Student: The target is a SpoU-type tRNA/rRNA methyltransferase domain-containing protein from a marine sediment metagenome.

Target sequence: MEIDGEEMRSVAMIRTKHWNNAYSVMRTANGLGFDYVYLVDLGMGKPPRMNRKKIDLGRRPHDMFQLLTMERFMEEVVPSYNVVSMELTEEAQELVEFEWPENPLIVVGPENGDIPDNILGVGQQVKVSMRDVVNCFNVACAASIAMWDYSSKVKK

Starting minibinder sequence: GKLKVKVNGLELTLNADGSQSIEEDKAKYEELAKNGVTVRMLRAAFDKIEDDEAAFNAFRFAPLYRLWRKRNGLLTPDDQ

The predicted pose of the binder on its target:
């Protein structure tokens, strides 16, 4: 049995374009016991002016919310996790049948693009199949579905 | 600007805007570890920062230090 402080579970959002999606993911991650939300390689500068002391999360999310370059993400974050990318690729497994690894890092891409190949080639890929009338979920929704699936399957 | 934070007898210097390099941070992690600084101690020191933007930028250093400690086999219960 591992020491409690060694197991981690987190989310990474790659090139997120809208802060509302980032905040939605942070709220869900906090509510479901995830450790960190990494915002990677953002084209947006600093966060919008907001009260960082309490962002409707019931506590201060200082170290939960991480702004990183792609270089720092790949060098300092990825090696500590087992990457699970949310993407509609041929390689992707259906989320409902997916068995979660230890130390998962759930990765979602930008609102209007794909997860970069340098990340897709690391770890495993999962998908949620949709009816033909919808092309893809909103990125915050996709992250939330994956986090809930993890919480539902990995009971502690 | 620079942000200077005292923790367990050390003075940690960070850029207040959060700009730093991987190489500079590795040196800081090693010095903190040599002096017995845990992640809990670091967070407690950062909690004293009154400027919200400086605090926000400083706090992101803590999880990177935690990940570094994990990779180097140094994690303790105080590193959560």
């Amino acid at each position: 049995m591992e020491i409690d402080g060694e197991e981690m579970r987190s989310v990474a959002m790659i090139r997120t374009k809208h802060w509302n999606n980032a905040y939605s993911v942070m709220r869900t991650a906090n509510g479901l016991g995830f450790d960190y939300v990494y915002l990677v390689d953002l084209g947006m500068g600093k966060p919008p002016r907001m009260n960082r002391k309490k962002i409707d999360l019931g506590r201060r999310p200082h170290d939960m919310f991480q702004l990183l370059t792609m270089e720092r993400f790949m060098e300092e974050v990825v090696p500590s996790y087992n990457v699970v990318s949310m993407e509609l690729t041929e390689e992707a497994q259906e989320l409902v049948e997916f068995e979660w690894p230890e130390n998962p890092l759930i990765v979602v891409g930008p609102e209007n693009g794909d997860i970069p190949d340098n990340i897709l080639g690391v770890g495993q890929q999962v998908k949620v199949s949709m009816r033909d009338v919808v092309n893809c979920f909103n990125v915050a929704c996709a992250a939330s579905i994956a986090m809930w699936d993890y919480s539902s399957k990995v009971k502690k | 600007g620079k942000l200077k934070v005292k923790v367990n007898g050390l003075e940690l210097t960070l850029n207040a805007d959060g700009s730093q390099s991987i190489e500079e941070d590795k040196a800081k992690y090693e010095e903190l570890a040599k002096n017995g600084v845990t992640v809990r101690m670091l967070r407690a020191a950062f909690d004293k920062i009154e400027d919200d933007e400086a605090a926000f930028n400083a706090f992101r250093f803590a999880p990177l230090y935690r990940l570094w400690r994990k990779r180097n086999g140094l994690l303790t219960p105080d590193d959560q």

Tutor: All the structures and outcomes here are computed predictions, untested by experiment.

Student: The first step makes F56→L, R60→A and P63→H in the binder's third helix. F56 rests on target P47, R52, F65 and L67, R60 grazes target Q66 and L67, and P63 meets target Y36, D63 and Q66. What happens?

Tutor: The variant ranks higher and becomes the working design. L56 fits against target P47, M50, H62 and L67, A60 makes only light contact, and H63 hydrogen-bonds to target Y38. That bond and the removal of a helical proline may both help, though no mutation is isolated.

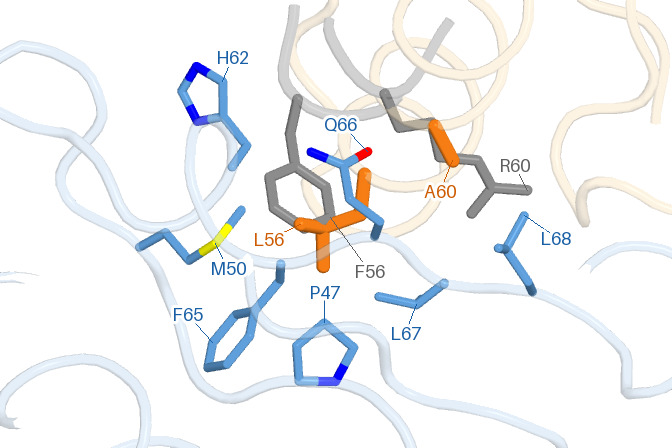
F56→L and R60→A near target P47, H62 and L67, with old side chains gray, new ones orange and target residues blue. Here and below, any dashes link polar atoms that lie close in one sampled model; the text follows the consensus of the predictions, so the two can differ.

Student: What about R43→K, L75→S and P77→A? R43, in helix 2, forms a salt bridge with target D63, while loop residues L75 and P77 touch target I3.

Tutor: The rank is about the same, so the working design stays. None of the new residues keeps a steady contact, suggesting that the old contacts are dispensable.

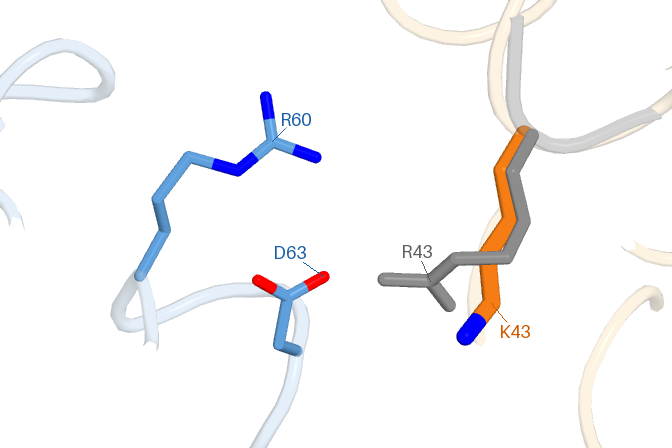
R43→K beside target R60 and D63.

Student: Next come D52→E, K70→F and T76→S. In helix 3, D52 pairs with target R52 and K70 with target E6; loop residue T76 grazes target I3.

Tutor: Again the rank hardly moves, and nothing is kept. In a shifted pose, E52 hydrogen-bonds to target H62 and F70 lies against target M8, S80 and N103. Contacts lost by binder helix 1 may offset these gains.

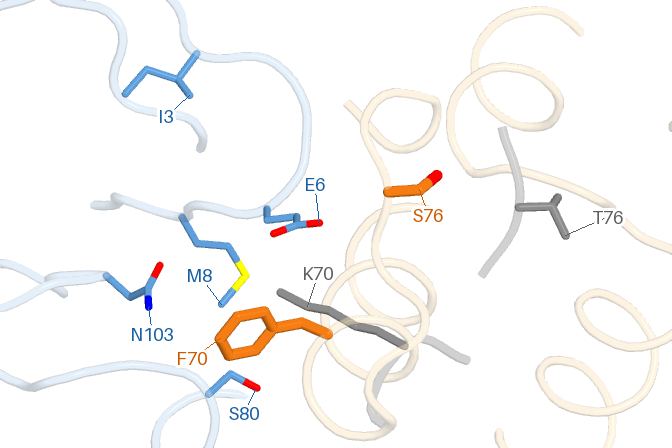
K70→F and T76→S with target I3, E6, M8, S80 and N103.

Student: And R43→D, E53→D and L56→E? R43 pairs with target D63, while E53 and L56, in helix 3, both touch target P47.

Tutor: That ranks lower. D43 loses the salt bridge, and D53 and E56 only skim the target. A charge at binder position 56 probably suits its largely nonpolar surroundings poorly.

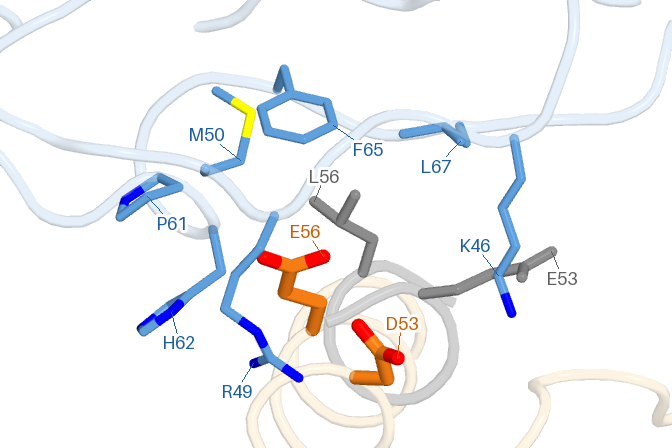
L56→E and E53→D near target K46, R49, H62 and F65.

Student: How do D25→T, A55→P and N57→Y fare? D25, in helix 1, pairs with target R72. In helix 3, A55 brushes target R52 and N57 target L67.

Tutor: They rank far lower. P55 and Y57 make closer contact, but T25 loses the salt bridge, as does binder D52 with target R52. Proline may also distort the helix.

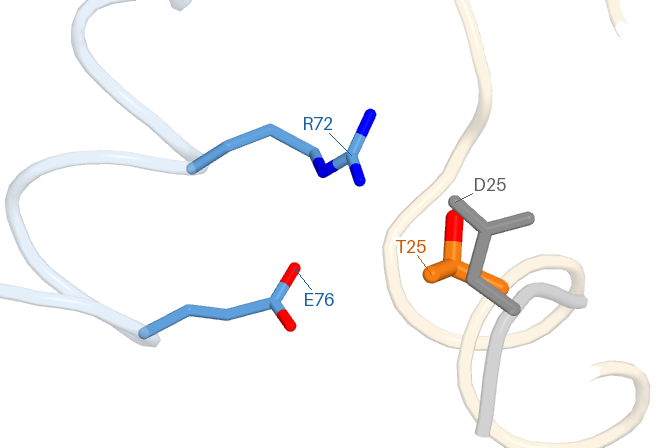
D25→T beside target R72 and E76.

Student: Take F46→S, I49→D, K70→R and P77→E. F46, in helix 2, grazes target R52, which loop residue I49 holds through a backbone hydrogen bond. K70 pairs with target E6, and P77 touches target M1 and I3.

Tutor: The result ranks far lower. The pose moves and S46 and D49 disengage, although R70 still bonds to the backbone of target E6. Replacing hydrophobic F46 and I49 might weaken the binder's own fold.

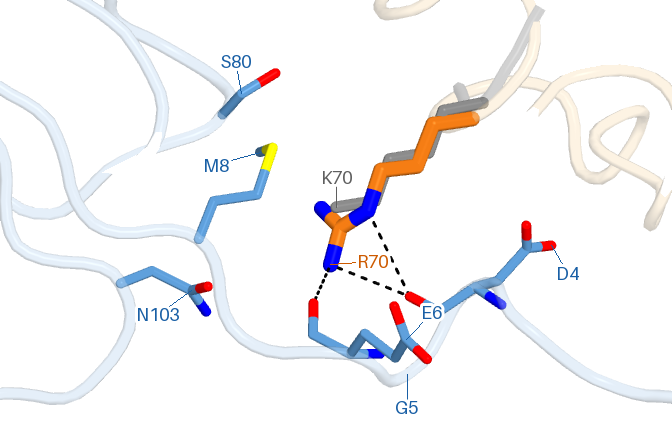
K70→R near target E6, M8 and S80.

Student: What of E53→A, L56→F and L64→F, all in helix 3? E53 and L56 share target P47, and L64 rests on target L68 and E76.

Tutor: This also ranks far lower. A53 keeps its contact and both phenylalanines touch more of the target, but binder Y29 loses its hydrogen bonds to target R72 and E76. F64 reaches those same residues and may crowd it out.

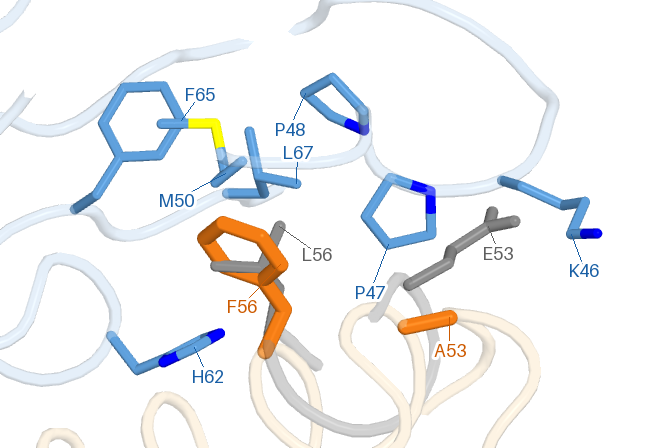
L56→F and E53→A with target P47, M50, H62 and F65.

Student: Suppose L56→F comes with D25→S and I49→M instead. L56 sits by target M50 and H62, D25 pairs with target R72, and I49 has its backbone bond to target R52.

Tutor: It ranks about level and is not carried forward. S25 hydrogen-bonds to target R72, M49 keeps the backbone bond, and F56 covers a similar patch. Phenylalanine seems tolerable here, which points to the other mutations in the previous step.

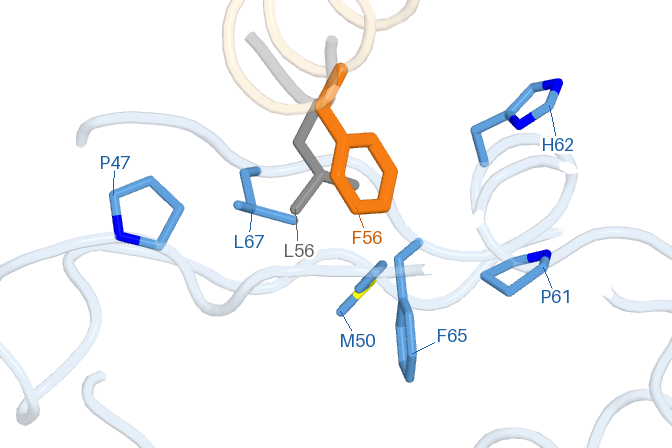
L56→F among target M50, P61, H62 and F65.

Student: Then Y29→F, D47→N, I49→Y and A60→I? Y29, in helix 1, bonds to target R72 and E76, and D47, in helix 2, pairs with target R60. I49 holds target R52, and A60 skims target Q66, L67 and L68.

Tutor: The variant ranks far lower, and no reliable pose emerges. Losing Y29's hydroxyl and D47's charge could matter, but there are no trustworthy contacts to check.

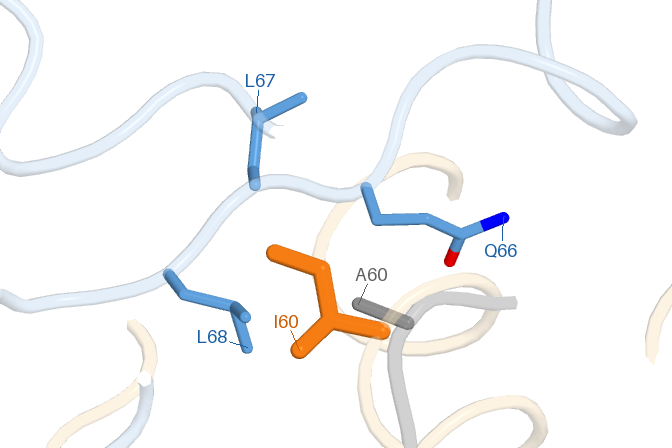
A60→I laid onto the working design's pose, near target Q66, L67 and L68.

Student: What follows from R43→Y, L64→E and K70→H? R43 and K70 pair with target D63 and E6 respectively, and L64 touches target L68 and E76.

Tutor: A far lower rank, with the binder's placement uncertain. One possible cause is repulsion between the new E64 and target E76.

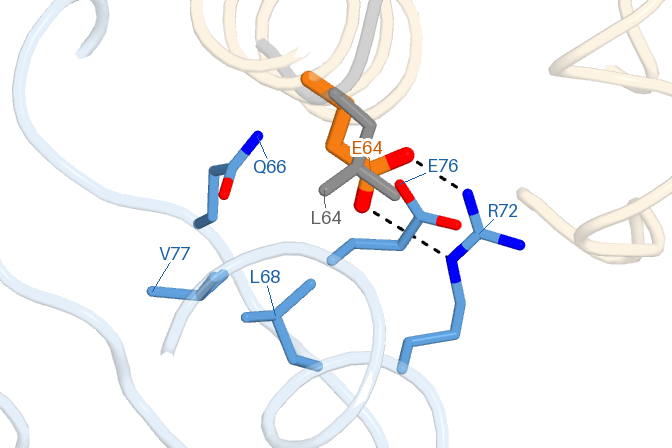
L64→E near target L68, R72 and E76.

Student: And I49→A, E53→M and L64→Q? I49 bonds to target R52, E53 touches target P47, and L64 leans on target L68 and E76.

Tutor: These rank far lower too. A49 keeps the backbone bond, M53 moves to target K46, and Q64 trades leucine's packing for a hydrogen bond to target R72. The contacts don't clearly explain so large a drop.

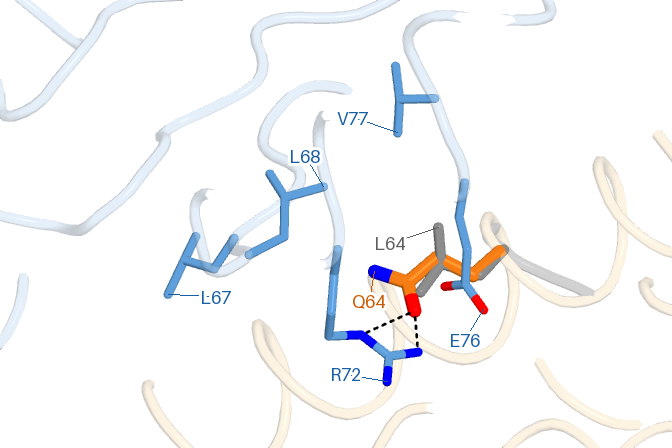
L64→Q with target L68, R72, E76 and V77.

Student: Consider D25→W, D47→T and H63→Y. The aspartates pair with target R72 and R60, and H63 bonds to target Y38.

Tutor: That combination ranks far lower and has no dependable pose. It removes charges that complement the target's arginines, and tyrosine may be too large for the histidine's site.

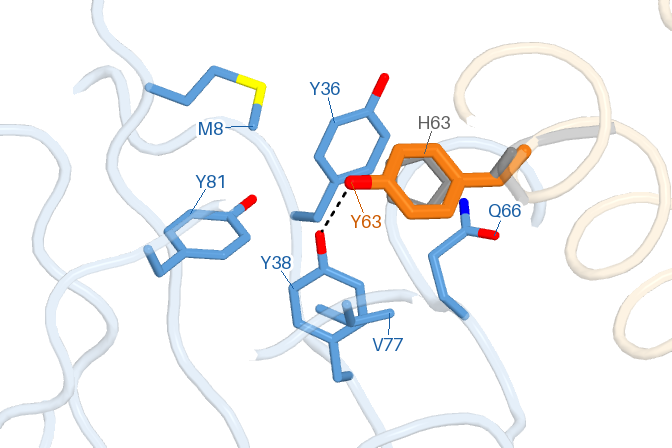
H63→Y beside target Y36, Y38 and Q66.

Student: How about I49→W, K70→R and R71→M? I49 holds target R52, while K70 and R71, in helix 3, bond to the target backbone at E6 and E76 respectively.

Tutor: The rank is far lower, and the binder cannot be placed with confidence. Methionine cannot donate arginine's side-chain hydrogen bonds, though the bulky tryptophan could equally be responsible.

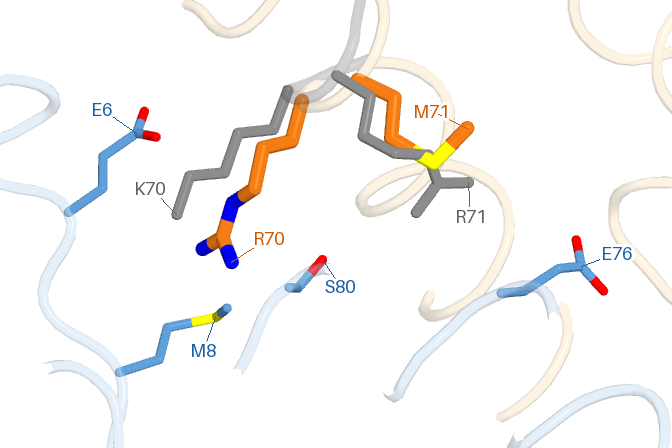
K70→R and R71→M overlaid on the working design's pose, with target E6, M8, E76 and S80.

Student: Now D47→H, I49→L, L67→N and K70→R. D47, I49 and K70 engage target R60, R52 and E6 respectively, and L67, in helix 3, nestles against target M8 and V77.

Tutor: This ranks far lower. L49 keeps its backbone bond, and H47, N67 and R70 all find hydrogen bonds, but these probably fail to repay the lost salt bridges and hydrophobic packing. Binder Y29 and R71 also lose their bonds to target E76.

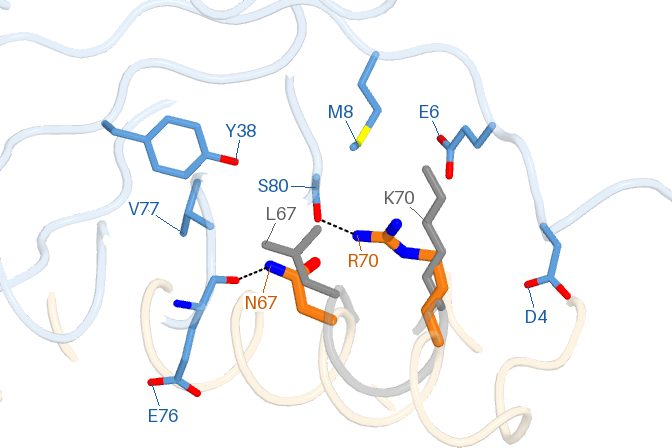
K70→R and L67→N near target M8, E76, V77 and S80.

Student: What do D52→E, E53→G and L75→F do? D52 contacts target M50 and R52, E53 touches target P47, and L75 touches target I3.

Tutor: They rank far lower, leaving the pose unresolved. Since D52→E is tolerated in an earlier step, glycine loosening helix 3 is a plausible cause, although F75 cannot be excluded.

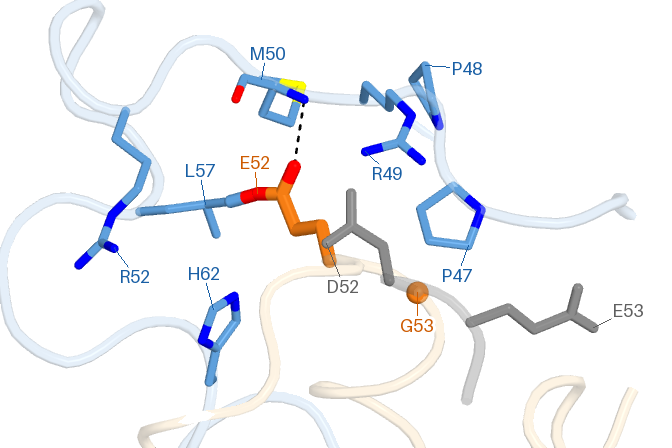
D52→E and E53→G with target P47, M50 and R52.

Student: And L64→R, K70→F and Q80→R? L64 rests on target L68 and E76, K70 pairs with target E6, and Q80, at the binder's tail, has no lasting contact.

Tutor: This ranks higher and becomes the working design. The pose shifts, loosening binder I22's contacts. R80 forms salt bridges with target E6 and D35, despite nearby target R9; F70 lies on target M8, S80 and N103; and R64 just reaches target E76. F70 makes the same contacts in an earlier step with no gain, so the arginines near acidic target residues may contribute.

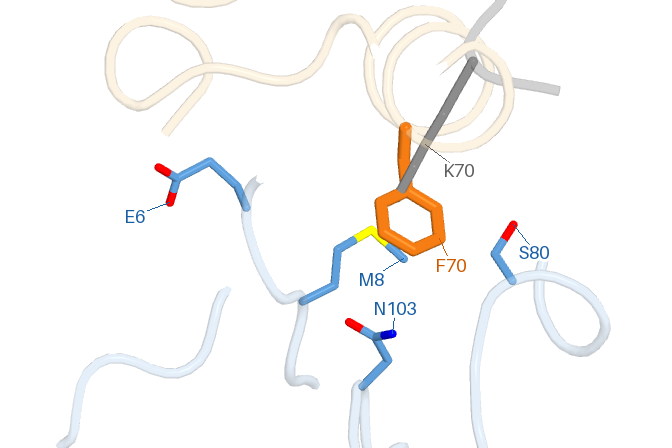
K70→F among target E6, M8, S80 and N103.

Student: From there, what about R43→Y, A60→T and H63→S? R43 now contacts target Y36, R59 and D63, A60 grazes target Q66, and H63 still bonds to target Y38.

Tutor: The variant ranks far lower, without a credible pose. Serine is probably too short to replace histidine against the target's tyrosines, but its effect isn't separated from the others.

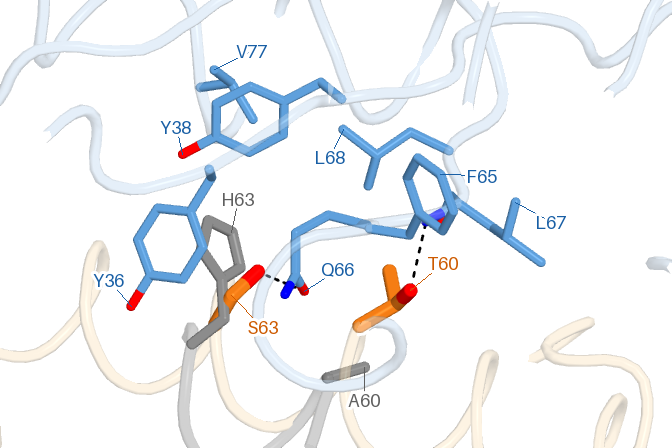
H63→S and A60→T near target Y36, Y38 and Q66.

Student: Then R43→L, E50→D and R71→F? R43 pairs with target D63, loop residue E50 pairs with target R52, and R71 bonds to target E76 and S80.

Tutor: Far lower again, and the placement is unreliable. As with methionine, phenylalanine at binder position 71 gives up hydrogen bonds that may matter.

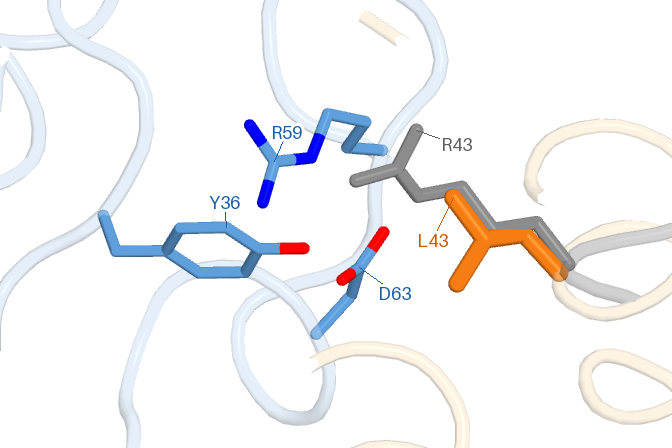
R43→L superimposed on the working design's pose, beside target Y36, R59 and D63.

Student: What happens with K26→R, K48→E, F59→H and L75→S? K26, in helix 1, has no stable partner, and K48, in helix 2, brushes target R60. F59, in helix 3, lies against target R60, H62 and D63, and L75 touches target E6.

Tutor: The design ranks higher, and these mutations are kept. H59 retains target H62, while R26, E48 and S75 make no steady contact. Binder I22 regains target E71, R72 and E75 as binder R43 loses contacts. The benefit may come from this reseating, since the mutated residues' own contacts don't explain it.

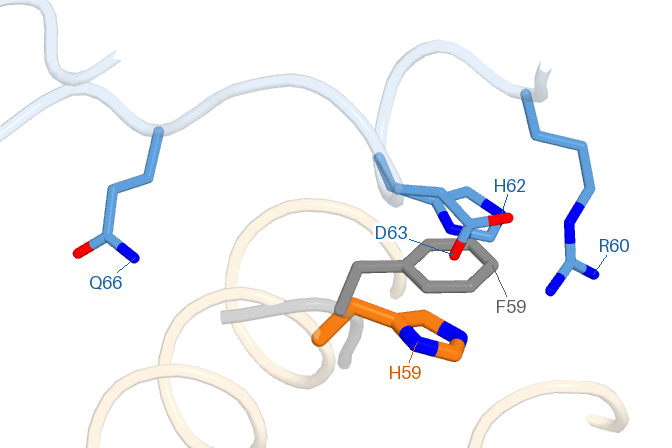
F59→H with target R60, H62, D63 and Q66.

Student: Which design is best overall?

Tutor: That working design, which ranks far higher than the start and has a confidently predicted interface. It carries K26→R, K48→E, F56→L, F59→H, R60→A, P63→H, L64→R, K70→F, L75→S and Q80→R.

Final sequence: GKLKVKVNGLELTLNADGSQSIEEDRAKYEELAKNGVTVRMLRAAFDEIEDDEAALNAHAFAHRYRLWRFRNGLSTPDDR

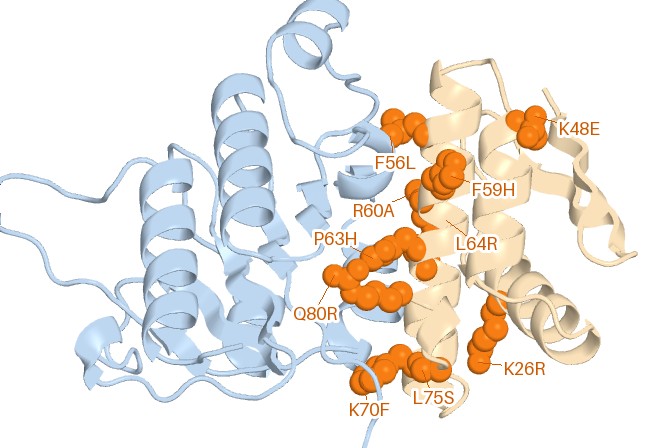
The whole final complex, with the target pale blue, the binder pale orange and side chains that differ from the start as orange spheres.

Student: So what does this target want from a binder?

Tutor: The mutations always come in groups, so individual preferences are inferred. Along binder helix 3, the predictions favor a hydrophobic residue at 56 against target H62 and F65, a small one at 60, and histidine at 63 against target Y36 and Y38. Binder L67 and F70 supply nonpolar packing around target M8. Arginines suit 64 and 71, both engaging target E76 in the final complex.

Elsewhere on the binder, they favor I22's packing on the target helix, Y29's hydrogen bond to target E76, and aspartates at 25, 47 and 52, which end up facing target R72, R60 and R49. Serine appears tolerable at 25.

They disfavor proline or glycine early in helix 3, an acid at 56, and phenylalanine, glutamate or glutamine at 64. Every variant that replaces binder Y29, D47, H63, L67 or R71 ranks far lower, so those are the residues the predictions most favor preserving.